The target is a SprT-like domain-containing protein from Bradyrhizobium elkanii. The site in question is a patch of helices and adjoining loops, where hydrophobic side chains lie among histidines and charged residues.

Target sequence: MILPLNAEVLARTYDYLCELPPFSKYNLPPSEDIKFTVIRSRKVFGRYFIDGGVHHIEISRANVGSHIVLLSTMSHEILHLHLEEVGACDMHGPVFQKFADRICKIHGFDRLTF

The binder starts as this helical minibinder of 89 residues: MSLLGKLQDLAYELLKKGLSGDKNTKEVIKEFRKEASKLSAVDFEKFDSIVKEYEKVLKSNSPDKEIQMFDVYFKFHKLVLLKYLKENQ

Computed backbone of the complex, before any changes:
């Protein structure tokens, strides 16, 4: 089954995750300050970037086929956003990996695919 | 499969049925309540409250029904996660 994803569902997923540890401690921006886009890429699950000073989070409908993958993928992009906000962005370097370990331990996400 | 894992899988099955318009949810809800009854009475009531919310959304004609189904699912997921974290503290 393909999840019926749209920007509003993505914003609700973001808001839901922001209420939970460790994200609740990150002082993340409100979802209205983020542009959520559903994409159909088969190459990536999700993407985070800044364009024109606006945060963008993209989630692939083609690759995100379950609730747990949606939560894991959104959490991955939230981590990028967080590290960008605090000036510690290293893409997928050691800083990212340290935070990813904690997120996956708390939420039970598959660390290898995170 | 753990009890919490079973509850999560059943909650996802309910989400899929709610999003597809499949109203044949009775057996999944029965199984969910059976598995949830293995928890404390307090925890069972929390899960059962969300099942009742699911049933209301399933019957609704709201234009927001799909969003409401995701919201109900997120409530299930949050409750399972918080229970897991408490049990591993």
């Amino acid at each position: 089954m393909i999840l019926p994803l749209n920007a509003e569902v993505l914003a609700r997923t973001y808001d839901y995750l922001c209420e939970l540890p460790p994200f609740s401690k990150y002082n993340l921006p409100p979802s209205e300050d983020i542009k959520f886009t559903v994409i159909r890429s088969r190459k990536v699950f999700g993407r985070y970037f800044i364009d024109g000073g606006v945060h963008h989070i993209e989630i692939s409908r083609a690759n995100v086929g379950s609730h747990i993958v949606l939560l894991s993928t959104m959490s991955h992009e939230i981590l990028h956003l967080h590290l960008e906000e605090v000036g510690a962005c290293d893409m997928h370097g050691p800083v990212f990996q340290k935070f990813a370990d904690r997120i996956c331990k708390i939420h039970g996400f598959d660390r290898l695919t995170f | 499969m753990s009890l919490l894992g079973k509850l999560q899988d059943l909650a996802y099955e309910l989400l899929k049925k709610g999003l597809s318009g499949d109203k044949n949810t009775k057996e999944v809800i029965k199984e969910f309540r059976k598995e949830a009854s293995k928890l404390s009475a307090v925890d069972f009531e929390k899960f059962d409250s969300i099942v009742k919310e699911y049933e209301k959304v399933l019957k609704s004609n709201s234009p927001d029904k799909e969003i409401q189904m995701f919201d109900v699912y997120f409530k299930f997921h949050k409750l399972v996660l918080l229970k897991y974290l408490k049990e591993n503290q």

All structures and effects on binding here are computed rather than measured, with each outcome reflecting how a predicted interface scores.

## Round 1: Lys16 and Lys78

Problem: What happens with K16R in binder helix 1 and K78I in helix 4?

Solution: The pair is inferior by the score, so the start remains the running best. One replacement keeps a positive charge and the other removes one. Neither design docks convincingly, so contacts cannot explain the result.

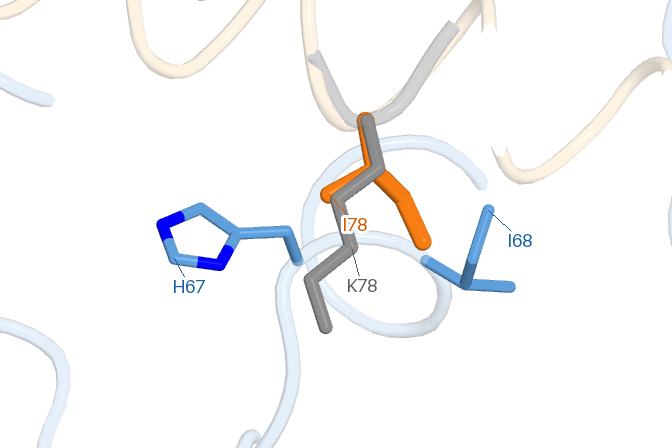
K78I near target His67 and Ile68, with the old binder laid onto the new pose (old side chain gray, new orange, target residues blue). In every panel, a dashed line is a polar contact in that particular model; the text follows the consensus of the predictions, so the two can differ.

## Round 2: Tyr84

Problem: How does Y84R in helix 4 fare?

Solution: It is far superior by the score and becomes the running best. The previously uncertain binder now has a defined placement, with Arg84 grazing target Lys105, Ile106, His107 and Gly108. A target helix ends here, and its exposed carbonyls may suit a long, positive side chain.

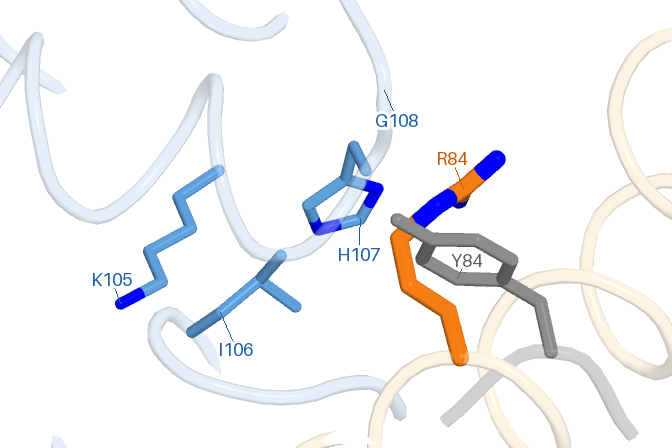
Y84R beside target Lys105, Ile106, His107 and Gly108.

## Round 3: Leu82

Problem: What does L82F do in helix 4?

Solution: The score rates it superior, and it is kept. Binder Leu82 has no lasting contact, whereas Phe82 rests against target Leu20 and Pro21. The larger ring probably reaches a hydrophobic surface that leucine misses.

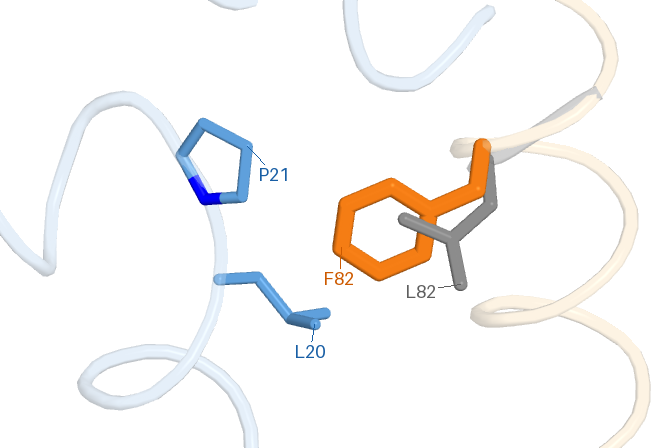
L82F beside target Leu20 and Pro21.

## Round 4: Lys30 and Tyr73

Problem: What follows from K30E in helix 2 with Y73A in helix 4?

Solution: The result is superior by the score, and both carry forward. Position 30 stays off the interface. Binder Tyr73 touches target His67, Ile68 and Leu71, while Ala73 keeps only His67. Binder Tyr12 shifts from target Ser66 to His67 and Ile68, and binder Gln8 gains a hydrogen bond to the target's His107 backbone. Less bulk may let helix 1 settle, though neither replacement is tested alone.

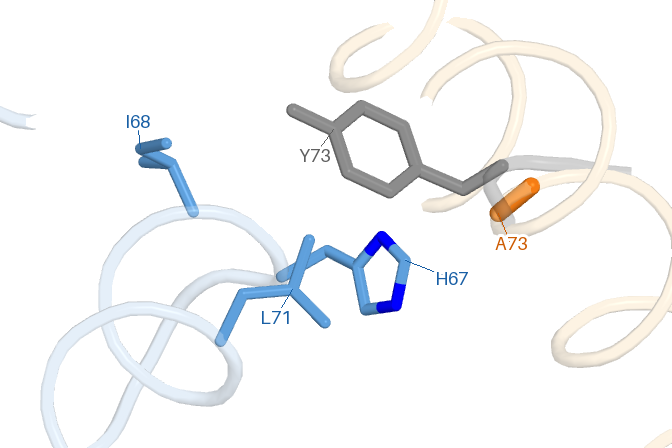
Y73A beside target His67, Ile68 and Leu71.

## Round 5: Val28

Problem: What is the effect of V28I in helix 2?

Solution: It is about level by the score and is not kept. Both similar hydrophobic residues lack any steady contact with the target.

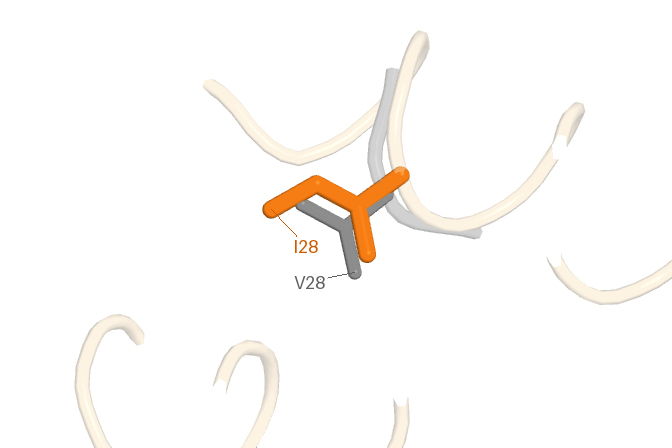
V28I, with no target residue near enough to draw.

## Round 6: Leu19 and Leu81

Problem: How do L19K in helix 1 and L81K in helix 4 fare together?

Solution: Far inferior by the score, they are dropped. Binder position 19 loses target Met1 and Pro4, while position 81 loses target Leu20, Pro21 and Ile106, keeping only His107. Charged tips probably suit these hydrophobic surfaces poorly, though either replacement could be responsible.

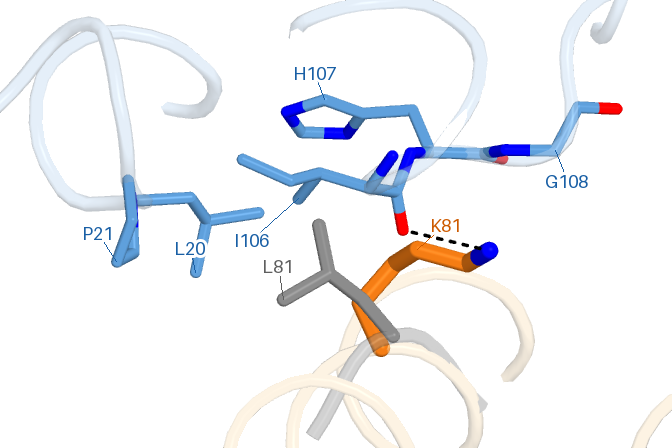
L81K among target Leu20, Pro21, Ile106, His107 and Gly108.

## Round 7: Leu81

Problem: What does L81H in helix 4 do alone?

Solution: The variant is far inferior by the score, so leucine stays. Binder His81 keeps the contacts with target Leu20, Pro21, Ile106 and His107, and adds hydrogen bonds to His107 and the Pro21 and Ile106 backbones. The contacts alone do not explain the drop; burying a polar ring may cost more than those bonds repay.

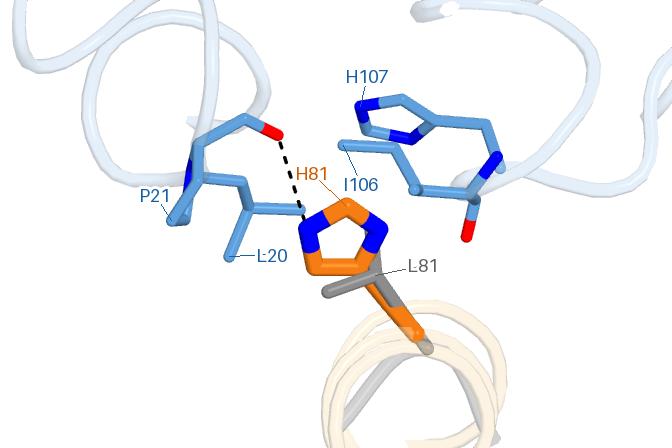
L81H among target Leu20, Pro21, Ile106 and His107.

## Round 8: Arg84

Problem: What happens when R84Y restores the starting residue in helix 4?

Solution: By the score, the reversal is far inferior, and arginine stays. Tyr84 brushes target Lys105 and Ile106 but no longer His107 or Gly108, and binder Gln8 loses its hydrogen bond. Arginine appears to matter more than its light contacts suggest.

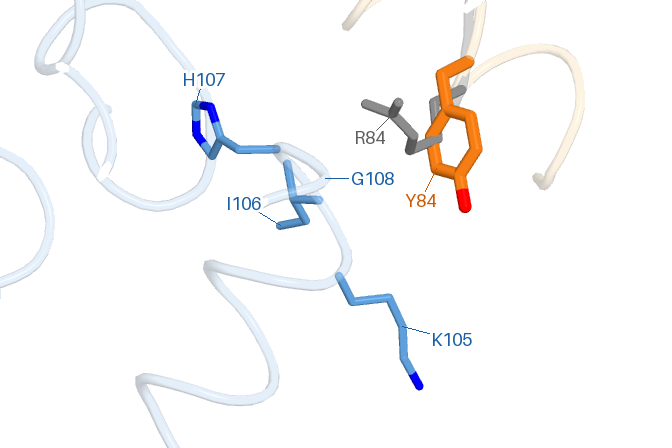
R84Y beside target Lys105, Ile106, His107 and Gly108.

## Round 9: Phe74 and Arg84

Problem: What comes of F74P with R84H, both in helix 4?

Solution: The combination is far inferior by the score and is discarded. Binder Phe74 lies against target Tyr16, Leu17, Leu20 and Leu71, but the variant has no reliable placement. Proline removes the aromatic ring and may kink the helix, although losing Arg84 could also account for the drop.

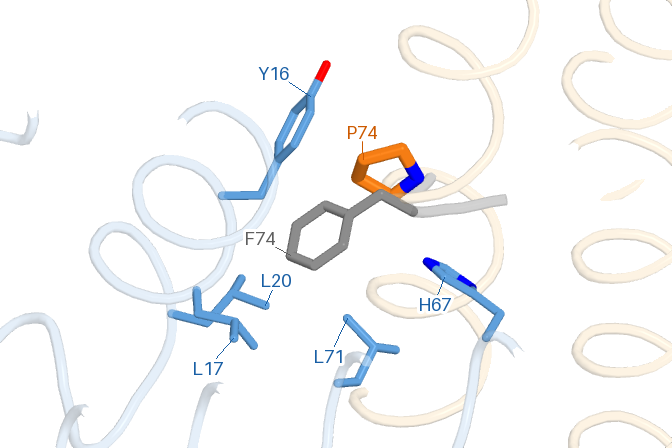
F74P laid onto the earlier design's pose, near target Tyr16, Leu17, Leu20, His67 and Leu71.

## Round 10: Asp71 and Arg84

Problem: How does helix 4 take D71N with R84Q?

Solution: The score ranks this far inferior, and neither is kept. Binder Asp71 forms a salt bridge with target Arg12 and a hydrogen bond with target Tyr16, whereas neutral Asn71 only skims Arg12. Binder Gln84 just reaches target Ile106. Either lost charge may contribute.

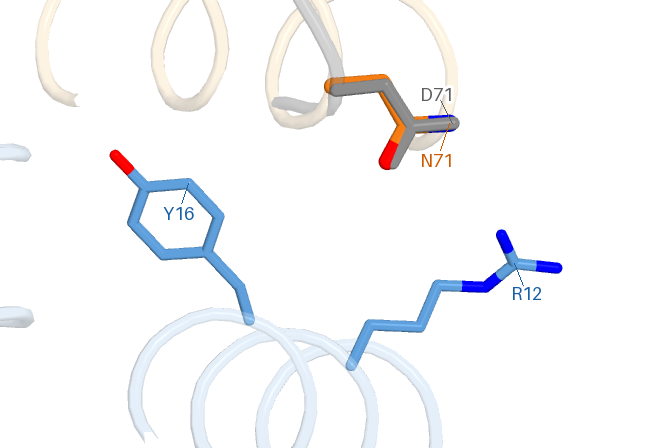
D71N beside target Arg12 and Tyr16.

## Round 11: Glu45 and Arg84

Problem: What about E45K in helix 3 with R84Y in helix 4?

Solution: This pair is far inferior by the score and is set aside. Position 45 stays clear of the target, while Tyr84 again falls short of target His107 and Gly108. Round 8 suggests that R84Y is enough to explain the decline.

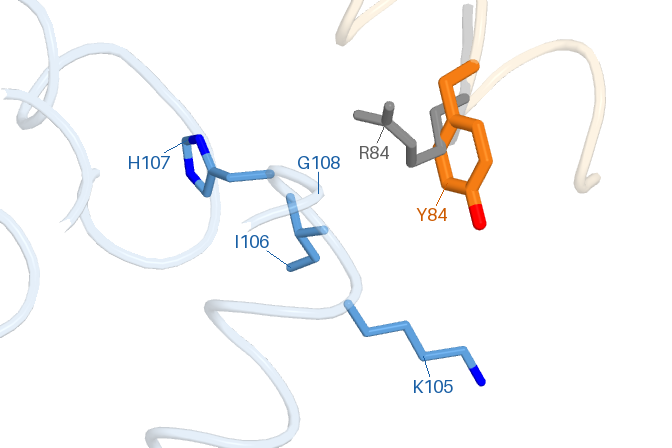
R84Y near target Lys105, Ile106, His107 and Gly108.

## Round 12: His77 and Lys78

Problem: What do H77L and K78M do in helix 4?

Solution: They prove far inferior by the score and are dropped. Binder His77 nestles against target Leu71, His107 and Phe109 and hydrogen-bonds to His107, while binder Lys78 touches target Leu20. The variant cannot be placed with confidence, perhaps because nonpolar side chains lack the directional bonding that helps orient this helix.

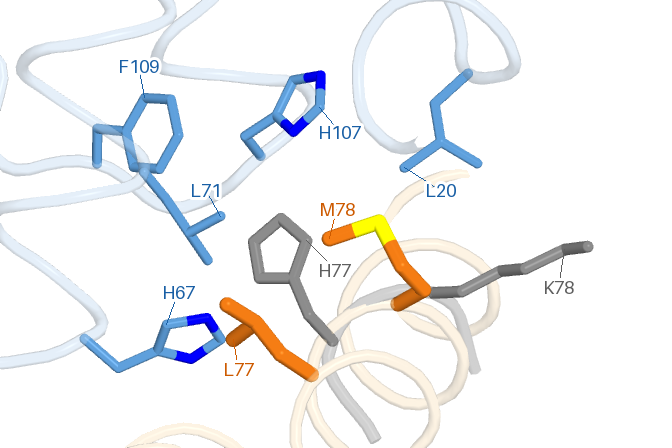
H77L and K78M laid onto the earlier design's pose, near target Leu20, Leu71, His107 and Phe109.

## Round 13: Gln8

Problem: How does Q8D in helix 1 compare?

Solution: It is inferior by the score, so glutamine stays. Binder Gln8 hydrogen-bonds to the target's His107 backbone, while Asp8 holds no contact. Aspartate is shorter and lacks an amide donor, which may explain the loss.

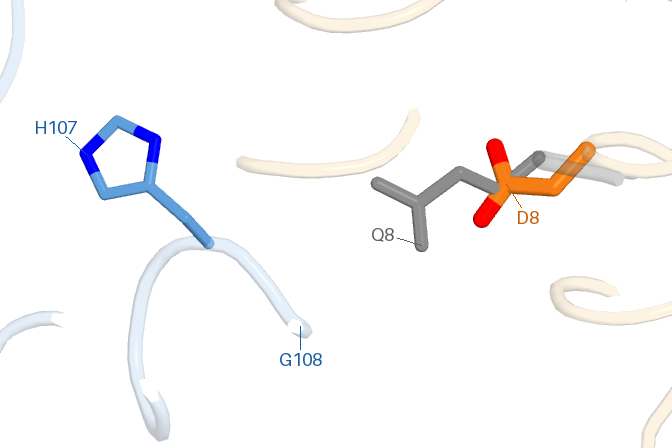
Q8D near target His107 and Gly108.

## Round 14: Glu66

Problem: What does the charge reversal E66K do in helix 4?

Solution: The score is essentially unchanged, and the running best stands. Both side chains lean on target Pro4, suggesting that the sign of the charge matters little here.

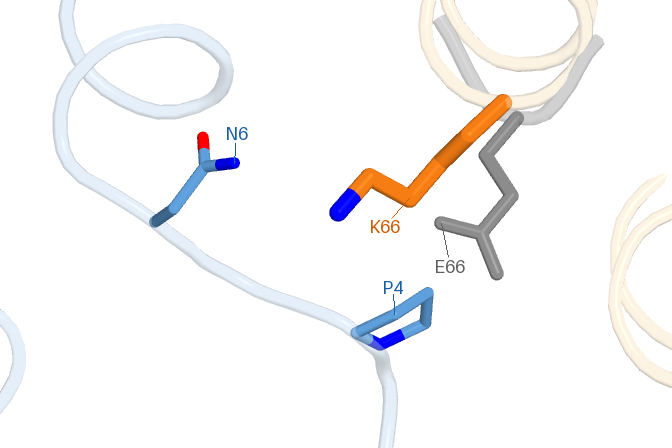
E66K near target Pro4 and Asn6.

## Round 15: Ala73

Problem: What follows from A73S in helix 4?

Solution: The designs are roughly tied by the score, and alanine stays. Serine trades packing against target His67 for a hydrogen bond to it, and binder Phe74 shifts from target Leu17 and Leu20 toward Arg12, Thr13 and His67. Either small residue seems to fit.

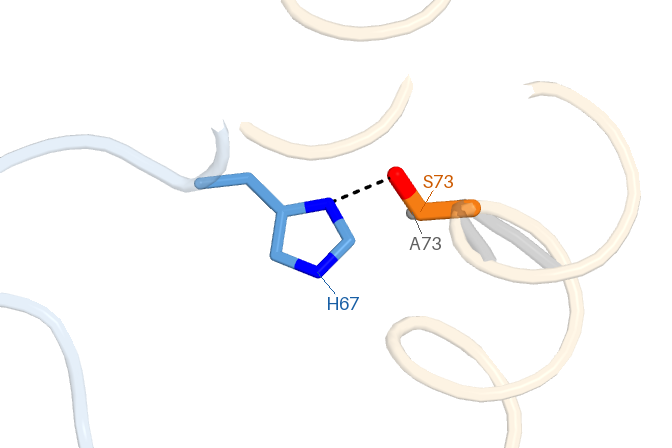
A73S beside target His67.

## Round 16: Lys78 and Leu85

Problem: How do K78L and L85Q fare in helix 4?

Solution: Together they are far inferior by the score and are not kept. In the running best, Lys78 meets target Leu20, and Leu85 covers target Pro21 and Ile106. The variant's placement is uncertain. Polar glutamine may suit that patch poorly, but the loss of Lys78 could matter too.

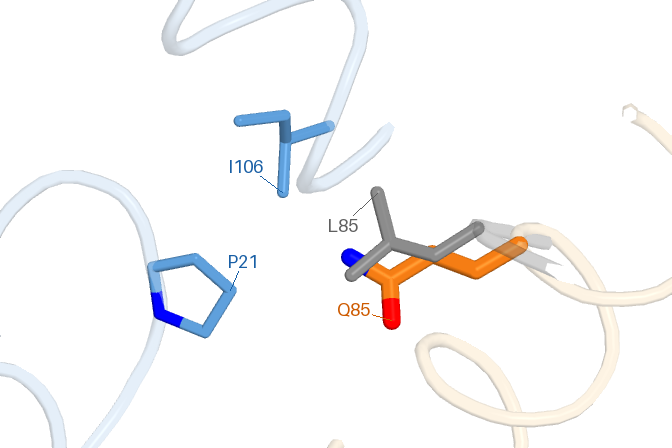
L85Q near target Pro21 and Ile106.

## Round 17: Glu66 and Phe70

Problem: What comes of E66W with F70L in helix 4?

Solution: Superior by the score, this becomes the running best. Trp66 keeps the contact with target Pro4. Binder Phe70 presses on target Pro4, Val9 and His67, whereas the new leucine only grazes target Val9, Arg12, Thr13, His67 and Leu70. Binder Leu19 moves from target Pro4 to Leu3 and His67, and binder Asp71 loses its salt bridge. A broad ring against proline and a smaller neighbor may fit better, but their contributions cannot be separated.

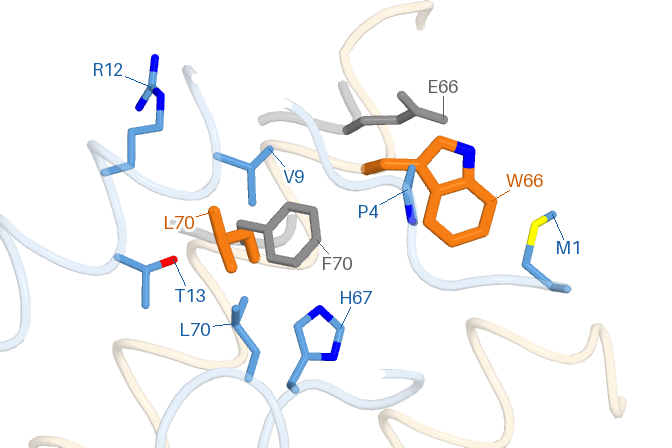
F70L and E66W near target Pro4, Val9, Arg12, Thr13, His67 and Leu70.

## Round 18: Arg84

Problem: What is the effect of R84N in helix 4?

Solution: The replacement is far inferior by the score and is dropped. Binder Arg84 now hydrogen-bonds to the target's Ile106 backbone, while Asn84 merely brushes target Lys105 and Ile106. Asparagine probably lacks the reach and charge that suit this helix end.

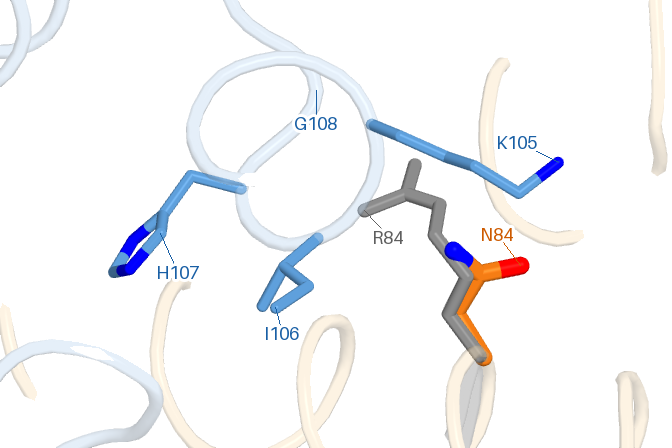
R84N beside target Lys105, Ile106, His107 and Gly108.

## Round 19: Gln8 and His77

Problem: What happens with Q8A in helix 1 and H77L in helix 4?

Solution: The score finds the pair far inferior, and neither is kept. Ala8 loses the bond to the target's His107 backbone. Leu77 gives up histidine's hydrogen bond and its packing with target Leu71, His107 and Phe109, and scarcely reaches target Tyr16. Losing these polar links plausibly hurts, though each replacement's share is unknown.

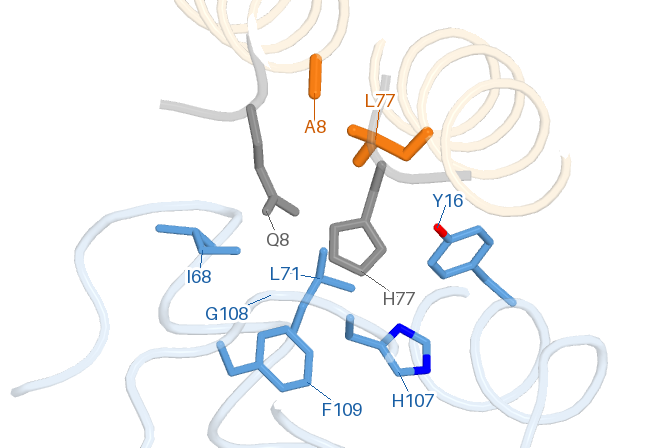
H77L and Q8A near target Tyr16, Leu71, His107 and Phe109.

## What the target wants

The overall best design carries K30E, E66W, F70L, Y73A, L82F and Y84R. It is far superior to the start by the score, with a confidently predicted interface.

Final sequence: MSLLGKLQDLAYELLKKGLSGDKNTKEVIEEFRKEASKLSAVDFEKFDSIVKEYEKVLKSNSPDKWIQMLDVAFKFHKLVLFKRLKENQ

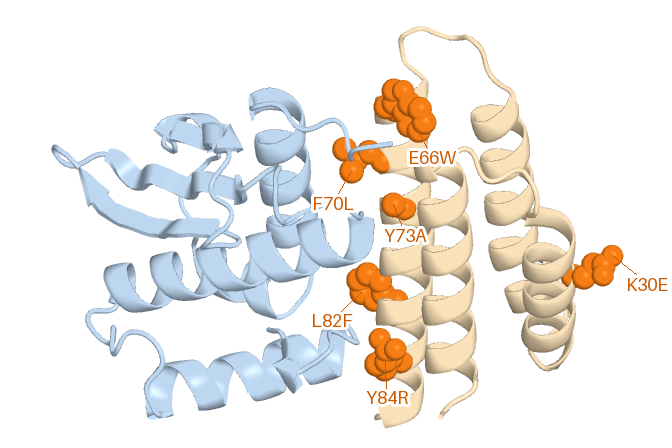
The final complex, with the target pale blue, the binder pale orange and side chains that differ from the start as orange spheres.

The predictions favor an interface carried by binder helix 4. Its Leu81, Phe82 and Leu85 cover the hydrophobic patch of target Leu20, Pro21 and Ile106, and its aromatic Phe74 lies against target Tyr16 and Leu71. From helix 1, Tyr12, Leu15 and Leu19 gather around target His67.

They also favor particular polar side chains: binder Arg84 and Gln8 reaching the target backbone at Ile106 and His107, respectively. Support for binder Phe74, His77, Lys78 and Leu85 comes only from paired replacements, as does the preference for a small residue at 73 and for Trp66 with Leu70.

The changes to avoid, by these predictions, are replacing binder Arg84, shortening Gln8, putting proline in helix 4, making position 77 nonpolar, and placing a polar residue at 81, even one that adds hydrogen bonds.